Side-chain swaps in a nanobody against MORN repeat-containing protein 4

The target was MORN repeat-containing protein 4 from Boreoeutheria: MEPNAETFTAPLSSLRNEPGHTHAPAVTPSHCLTARCLSPGQGKLLFKDGSYYEGEFVDGEITGEGCRHWALTGNTYTGQFVLGEPQGHGVMKYKAGGRYEGELFRGLREGQGHLVDADGQAYWGSFHDNKRHGQGRMVFR

The starting nanobody, numbered sequentially along the chain, was: QLQLVESGGGLVQAGGSMRLSCAASRNIRILRVGWHRQAPGKQRELVAKILVLYTEYADSVKGRFTISRDNTKNTVYLQMNSLKVEDTAVYYCAAFDFSTEKEYWGQGTQVTVSS

Predicted starting complex, target first:
């Protein structure tokens, strides 16, 4: 029986009185329409706004490898996550065009990356706080 | 520092299938790994790449080739289906480390598609 997405707020861990273990959510968080277990540590969340996530969970949190779509912006990220945010390595594809491939920290471009903008021009270089940082290179790809 | 060894190439009839493997000497989870090919008299071109779960393909191979990764074996695969004579080339595995900006290449493996 599927829970009511508007009111479903039960704990995400199957071990109520112990530290959480890495599992897909057993219950739908209150901001989600559905949550489904695909395999141990794997799951899919469909958010009320049309966003979604599919991938790994650690202690009921979006952490590990996965794919996230944000309905508001239309952007899609495929890569590593920590506690719900893009963090580590991955690819962000932008609705308006272009993509970022490389390092991210707390949802922002951070470290080394390759950005192809909406016009098709490529930049290879450092990023800090989502912005190009230092001197970059044009890359023909 | 990072060694890549390709295997699985050889002779195959047009319309056939072949699977290439690229075994890495260390963990490749956060590396961009790609397959490139070079036909006689042509420049080397990217065929497919993978970073974490993200994959991308050259237009000429979309729908026929699939890149995949097995992190437990430190191995990247290229499954090639519906092979054409035009797919004949030396196939190279390459890995890129964003943090050091170093690129690593395998020795290449010959794929020959006969009509």

All structures here were predicted, and every binding outcome was computed from them rather than measured.

1. R32H/L53N sent computed binding down from the starting design, which stayed the reference (the best design so far). In the binder, R32 of CDR1 had formed a salt bridge with target E101, and L53 of CDR2 had rested against target E65 and G66. The variant could not be placed reliably. Histidine is shorter than arginine and mostly neutral, and asparagine is more polar than leucine, so either swap could have been responsible.

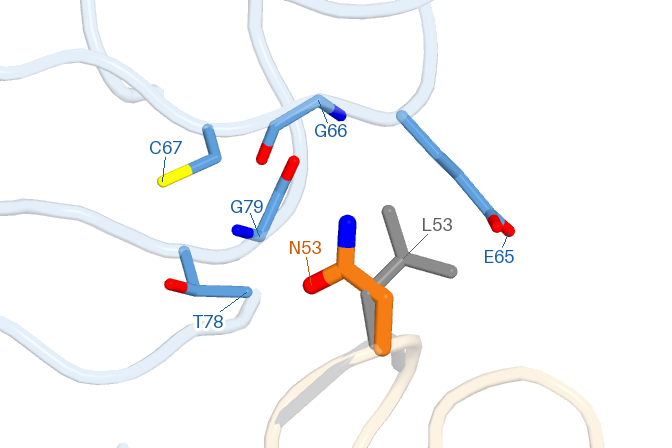
L53N is overlaid on the reference pose near target E65, G66 and T78, with the old side chain gray, the new one orange and target residues blue. These views use one predicted model apiece and draw its polar contacts as dashes; a bond that most other predictions lack is treated as absent in the text.

2. L51Y, in CDR2, was expected to reduce affinity and was not kept. The leucine had lain against target G90 and E101. With tyrosine there was no dependable model of the complex, so the contacts could not explain why the larger ring fared worse in this sequence.

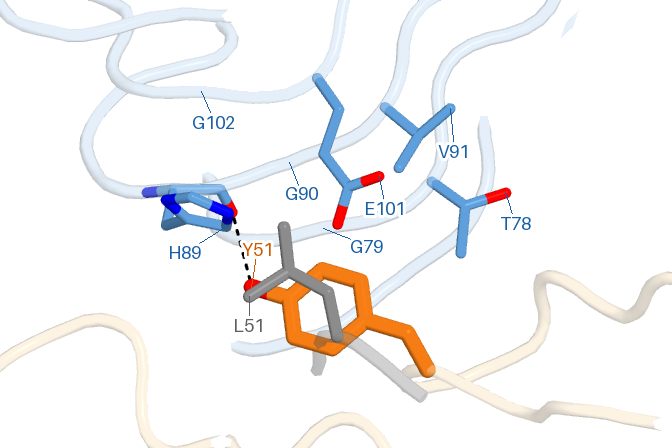
L51Y is shown with target H89, G90, V91, E101 and G102.

3. With E101M in the binder's CDR3, computed binding went up. The glutamate's salt bridge to target R137 gave way to methionine packing against target Q112 and W124, while binder F98 lost contact with target H89. A flexible, nonpolar side chain against tryptophan was probably worth more than the charge pair. This variant became the reference.

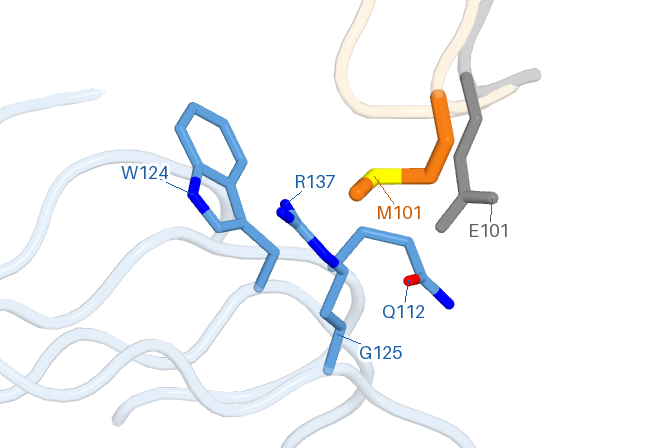
Binder swap E101M is shown with target Q112, W124 and R137.

4. R29N/M101W brought computed binding down sharply. Binder R29, in CDR1, had packed against target E65 and formed a salt bridge with it, and binder M101 had touched target Q112 and W124. No trustworthy pose emerged. The lost charge, the bulk of tryptophan or both may have been to blame, and neither swap was kept.

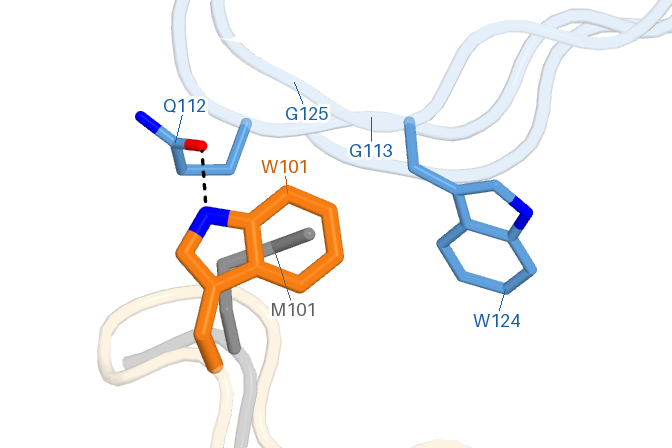
M101W appears beside target Q112, G113, W124 and G125.

5. For E56D/F98D, a large reduction in affinity was expected, so the reference stood. Binder E56, in CDR2, had paired with target R99, while F98, in CDR3, had covered target E101, G102, Q112, G113 and H114. The variant's placement was uncertain. Trading a ring for a carboxylate beside target E101 could cost packing and add repulsion, though this trial did not separate the swaps.

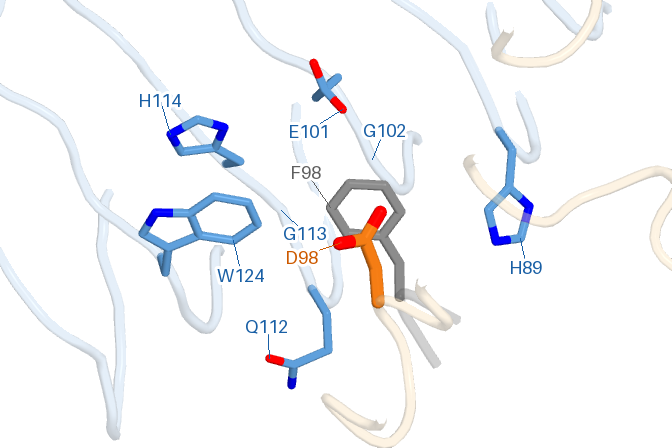
F98D is overlaid on the reference pose near target E101, G102, Q112, G113 and H114.

6. E56W alone made computed binding fall steeply and was discarded. It removed the acid that had paired with target R99, and the prediction did not settle on a reliable arrangement. The site may have needed the negative charge, lacked room for an indole ring, or both.

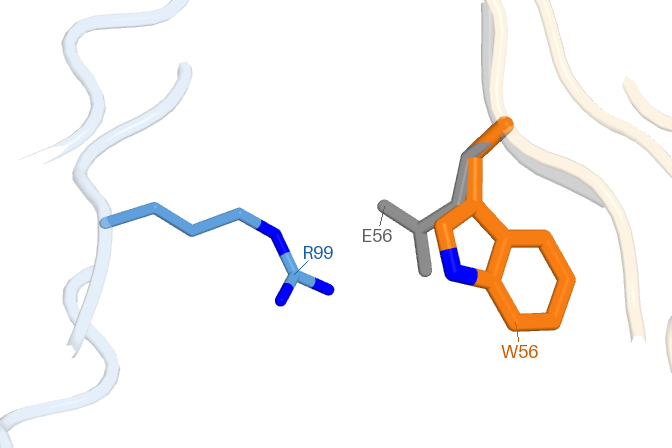
E56W is laid onto the reference pose beside target R99.

7. V52G, in CDR2, was expected to reduce affinity greatly. The valine had nestled among target E65, G79, Q80 and H89, and without it no convincing complex was modelled. Glycine has no side chain to fill that space and makes a backbone more flexible, so the loop may have lost both packing and shape. Valine stayed.

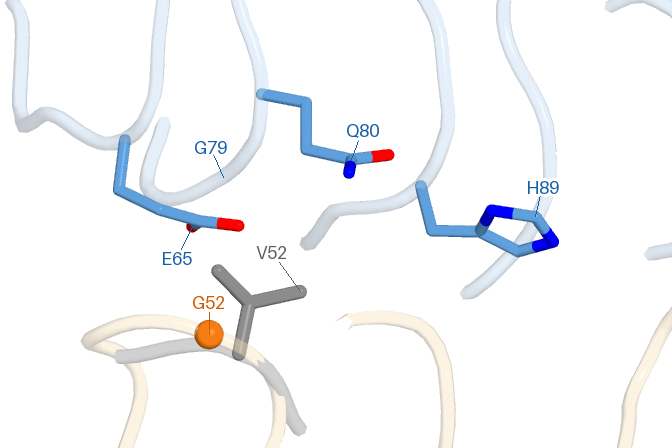
V52G is shown among target E65, G79, Q80 and H89.

8. After I30N/T100S, computed binding rose, and both swaps entered the reference. In CDR1, N30 kept the isoleucine's contact with target H89 and added a hydrogen bond to target Q80. Position 100, in CDR3, made no lasting target contact as either residue. Elsewhere, binder L51 picked up packing against target E101, and binder F98 regained target H89 while losing H114. The new hydrogen bond was a plausible cause, but neither swap was tested alone.

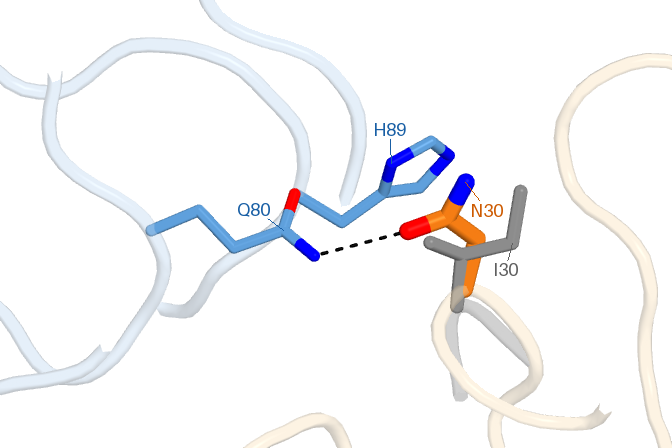
I30N appears with target Q80 and H89.

9. E56D, now by itself, left computed binding about level and was not adopted. The shorter acid only grazed target R99, where glutamate had made a salt bridge, and binder L51 lost its contact with target E101. A nearby negative charge seemed to be enough without a close pairing. This also pointed to F98D as the likelier problem in trial 5, although the reference had since changed.

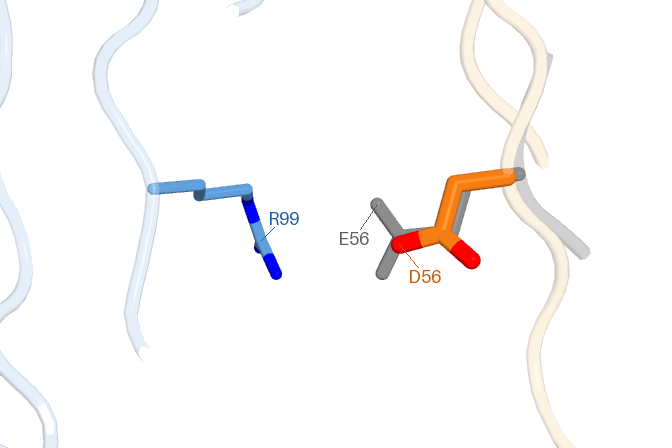
E56D is shown next to target R99.

10. F98H drove computed binding far down. Phenylalanine had spanned target H89, E101, G102, Q112 and G113, whereas histidine reached only E101 and G102. Glycines leave a flat stretch of backbone exposed, which a broad nonpolar ring probably covered better than a smaller, polar one. The reference kept F98.

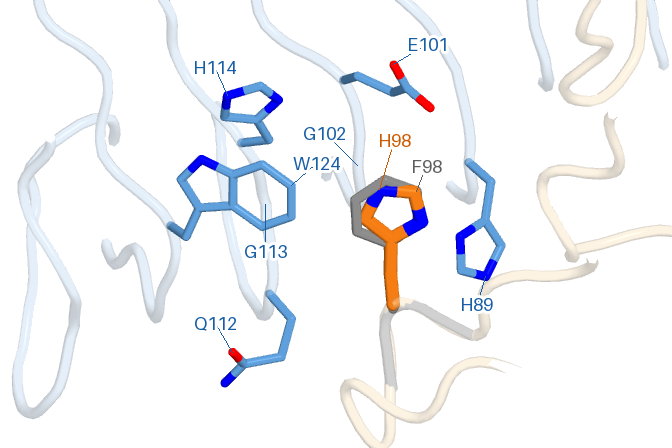
F98H is shown with target H89, E101, G102, Q112 and G113.

11. F98I was expected to reduce affinity and was set aside. Of the ring's partners, isoleucine retained just target G102 and G113. Binder S99 gained a hydrogen bond to target H89, but binder M101 lost its contact with target Q112. Hydrophobicity alone appeared insufficient, perhaps because a branched side chain cannot spread over a surface as a ring does.

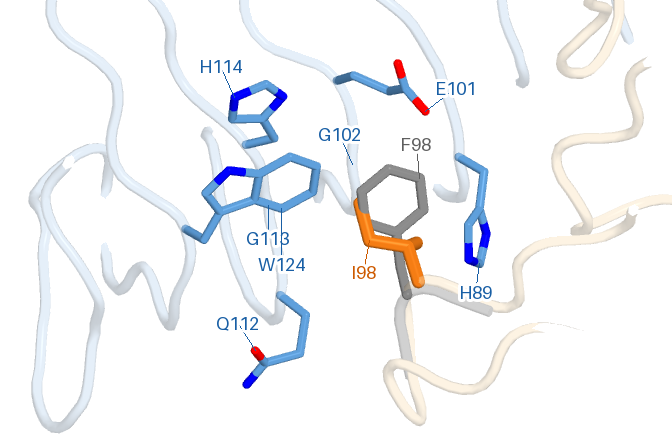
F98I appears among target H89, E101, G102, Q112 and G113.

12. With R32I/F98A, computed binding dropped a long way, and the reference was unchanged. The pair removed both the binder's R32 salt bridge to target E101 and the ring that had covered that glutamate and its neighbors. The variant had no credible pose. The loss fitted the other swaps at position 98, but the share due to R32I remained unknown.

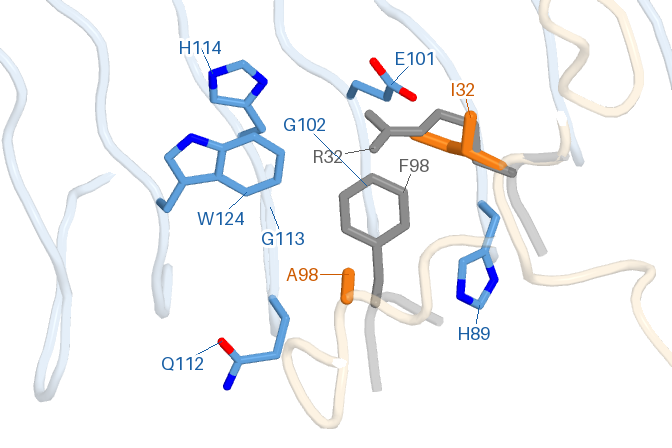
The R32I/F98A variant is overlaid on the reference pose near target H89, E101, G102 and Q112.

13. R29K made little difference to expected affinity, so arginine stayed. Its salt bridge to target E65 was replaced by glancing contacts between lysine and target E65 and Q80. As with E56D, keeping the charge seemed to matter more than keeping the exact geometry of the pair.

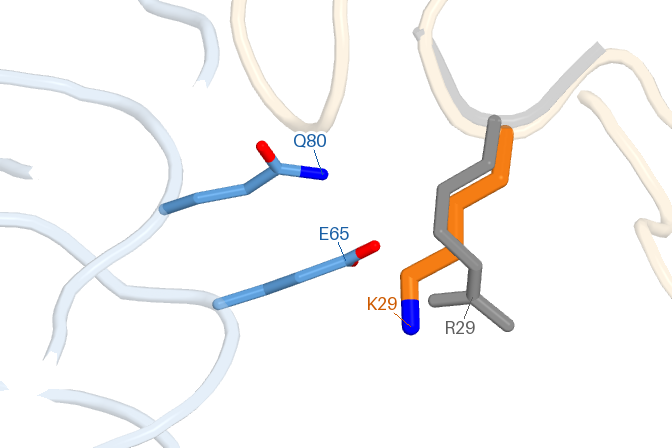
R29K is shown beside target E65 and Q80.

14. Y54H, in CDR2, lowered computed binding and was dropped. Histidine still lay against target T78 and V91 but lacked the tyrosine's hydrogen bond to target R99. Binder E56 also came close to the like-charged target E101. The longer reach of tyrosine and its hydroxyl probably mattered, since the ring's packing partners were preserved.

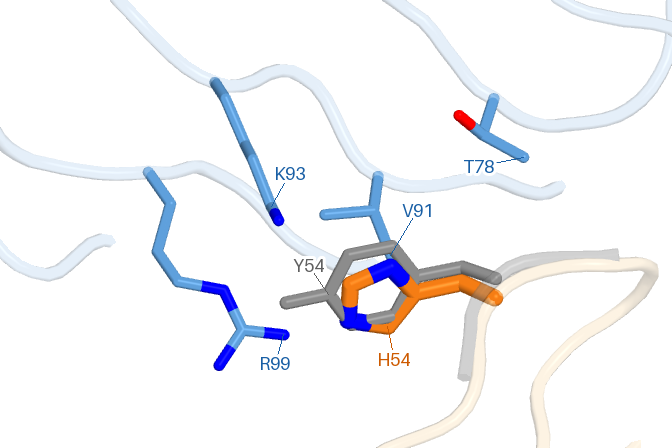
Y54H appears with target T78, V91, K93 and R99.

15. For F96M, in CDR3, computed binding held roughly steady. Methionine leaned on target W124 just as phenylalanine had, suggesting that this contact needed a sizeable nonpolar group but not necessarily a ring. Binder L51 lost its packing against target E101 at no evident cost. The reference retained F96.

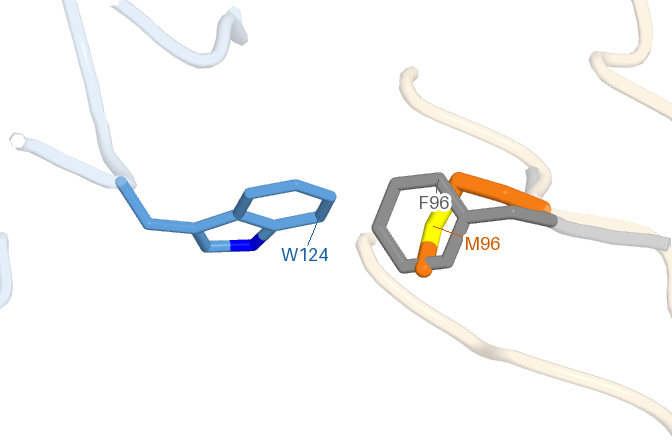
F96M is shown against target W124.

16. N30Q/E56Q was expected to cut affinity severely and was not carried forward. Binder Q30 still touched target H89 but lost the hydrogen bond to target Q80, and binder Q56 had no stable contact in place of the salt bridge to target R99. The longer amide may have been misaligned, and the neutral residue may have missed the attraction that aspartate preserved. Their effects could not be separated.

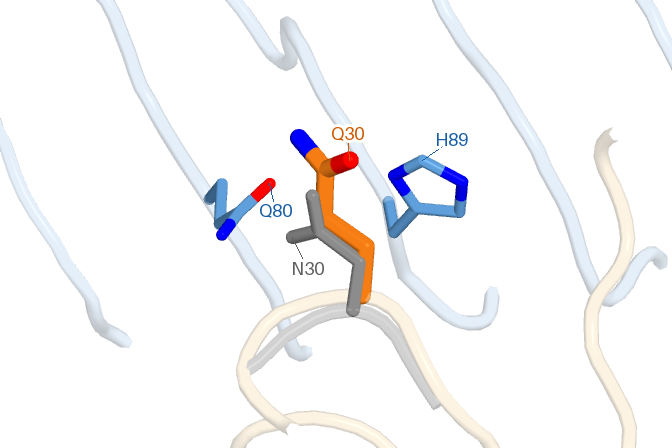
N30Q appears beside target Q80 and H89.

17. L51Y, tried on the current reference, raised computed binding and was kept. Leucine had touched target G90 and E101. Tyrosine extended that packing to target H89, V91 and G102, and formed hydrogen bonds with H89 and the G102 backbone, which plausibly explained the gain. Binder F98 shifted from target H89 to H114, and binder E56 came near the like-charged target E101. The same swap had lost in trial 2, before the binder carried E101M, I30N and T100S. One or more of those apparently let the ring be accommodated, though the contacts did not reveal which.

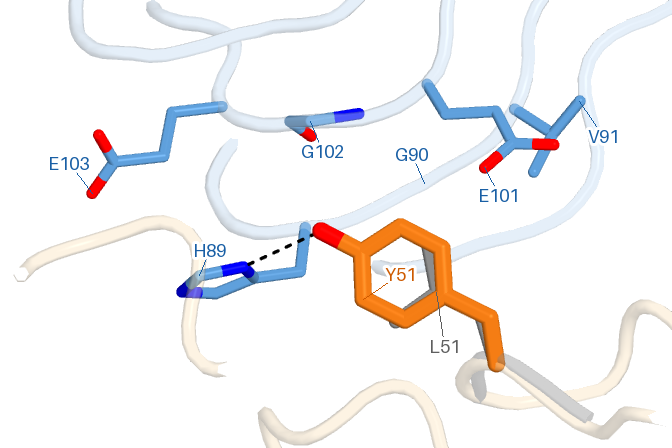
L51Y is shown among target H89, G90, V91, E101, G102 and E103.

18. R29I took computed binding down, leaving the reference in place. The salt bridge to target E65 disappeared, and isoleucine only brushed target Q80. Binder L53 gained packing against target T78 and G79, evidently too little to compensate. Since lysine had been tolerated, the likely cost was the loss of positive charge near target E65.

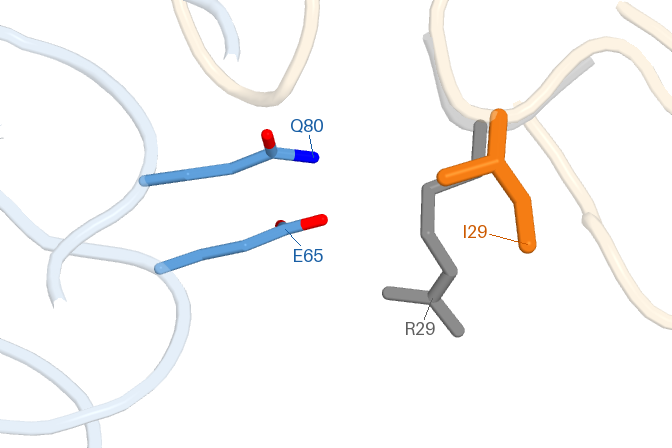
R29I appears with target E65 and Q80.

The best design overall came from trial 17 and carried I30N/L51Y/T100S/E101M. Its computed binding was far above that of the start, and its interface was predicted with confidence.

Its sequence was: QLQLVESGGGLVQAGGSMRLSCAASRNIRNLRVGWHRQAPGKQRELVAKIYVLYTEYADSVKGRFTISRDNTKNTVYLQMNSLKVEDTAVYYCAAFDFSSMKEYWGQGTQVTVSS

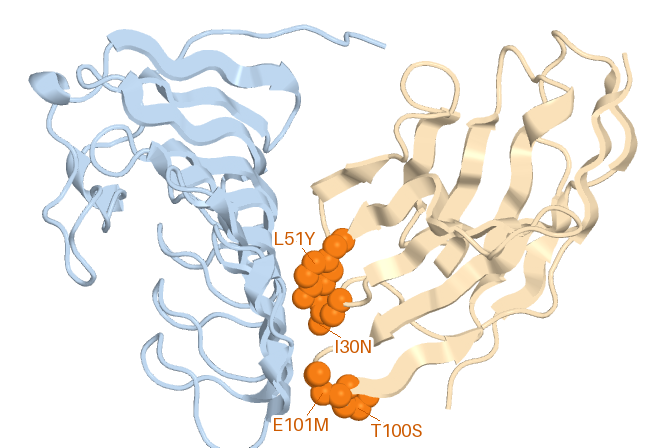
The whole final complex is shown with the target pale blue, the binder pale orange and the side chains of I30N/L51Y/T100S/E101M as orange spheres.

Against this target, the predictions favored broad side chains covering the glycine-rich strands and the adjoining loop. Binder position 98 did best as phenylalanine, over target E101, G102 and Q112 to H114. V52 supplied compact packing near target G79 and Q80. Tyrosine combined packing with hydrogen bonding at binder position 54, and also at 51 once the other retained swaps were present. Beside target W124, nonpolar side chains were favored: methionine at binder position 101, and either phenylalanine or methionine at 96.

Around that packing, the predictions favored complementary charge, with arginine or lysine at binder position 29 near target E65, and glutamate or aspartate at 56 near target R99. Asparagine at binder position 30 offered a hydrogen bond to target Q80, though its contribution was never isolated. Also untested on their own were the final model's salt bridges from binder R32 and K49 to target E101, and from framework R69 to target E65.

The predictions argued against smaller or more polar replacements for binder F98, glycine at 52, histidine at 54, tryptophan at 56 and isoleucine at 29. They also cautioned against ruling out a swap after one attempt, since its computed effect could reverse when other binder residues changed.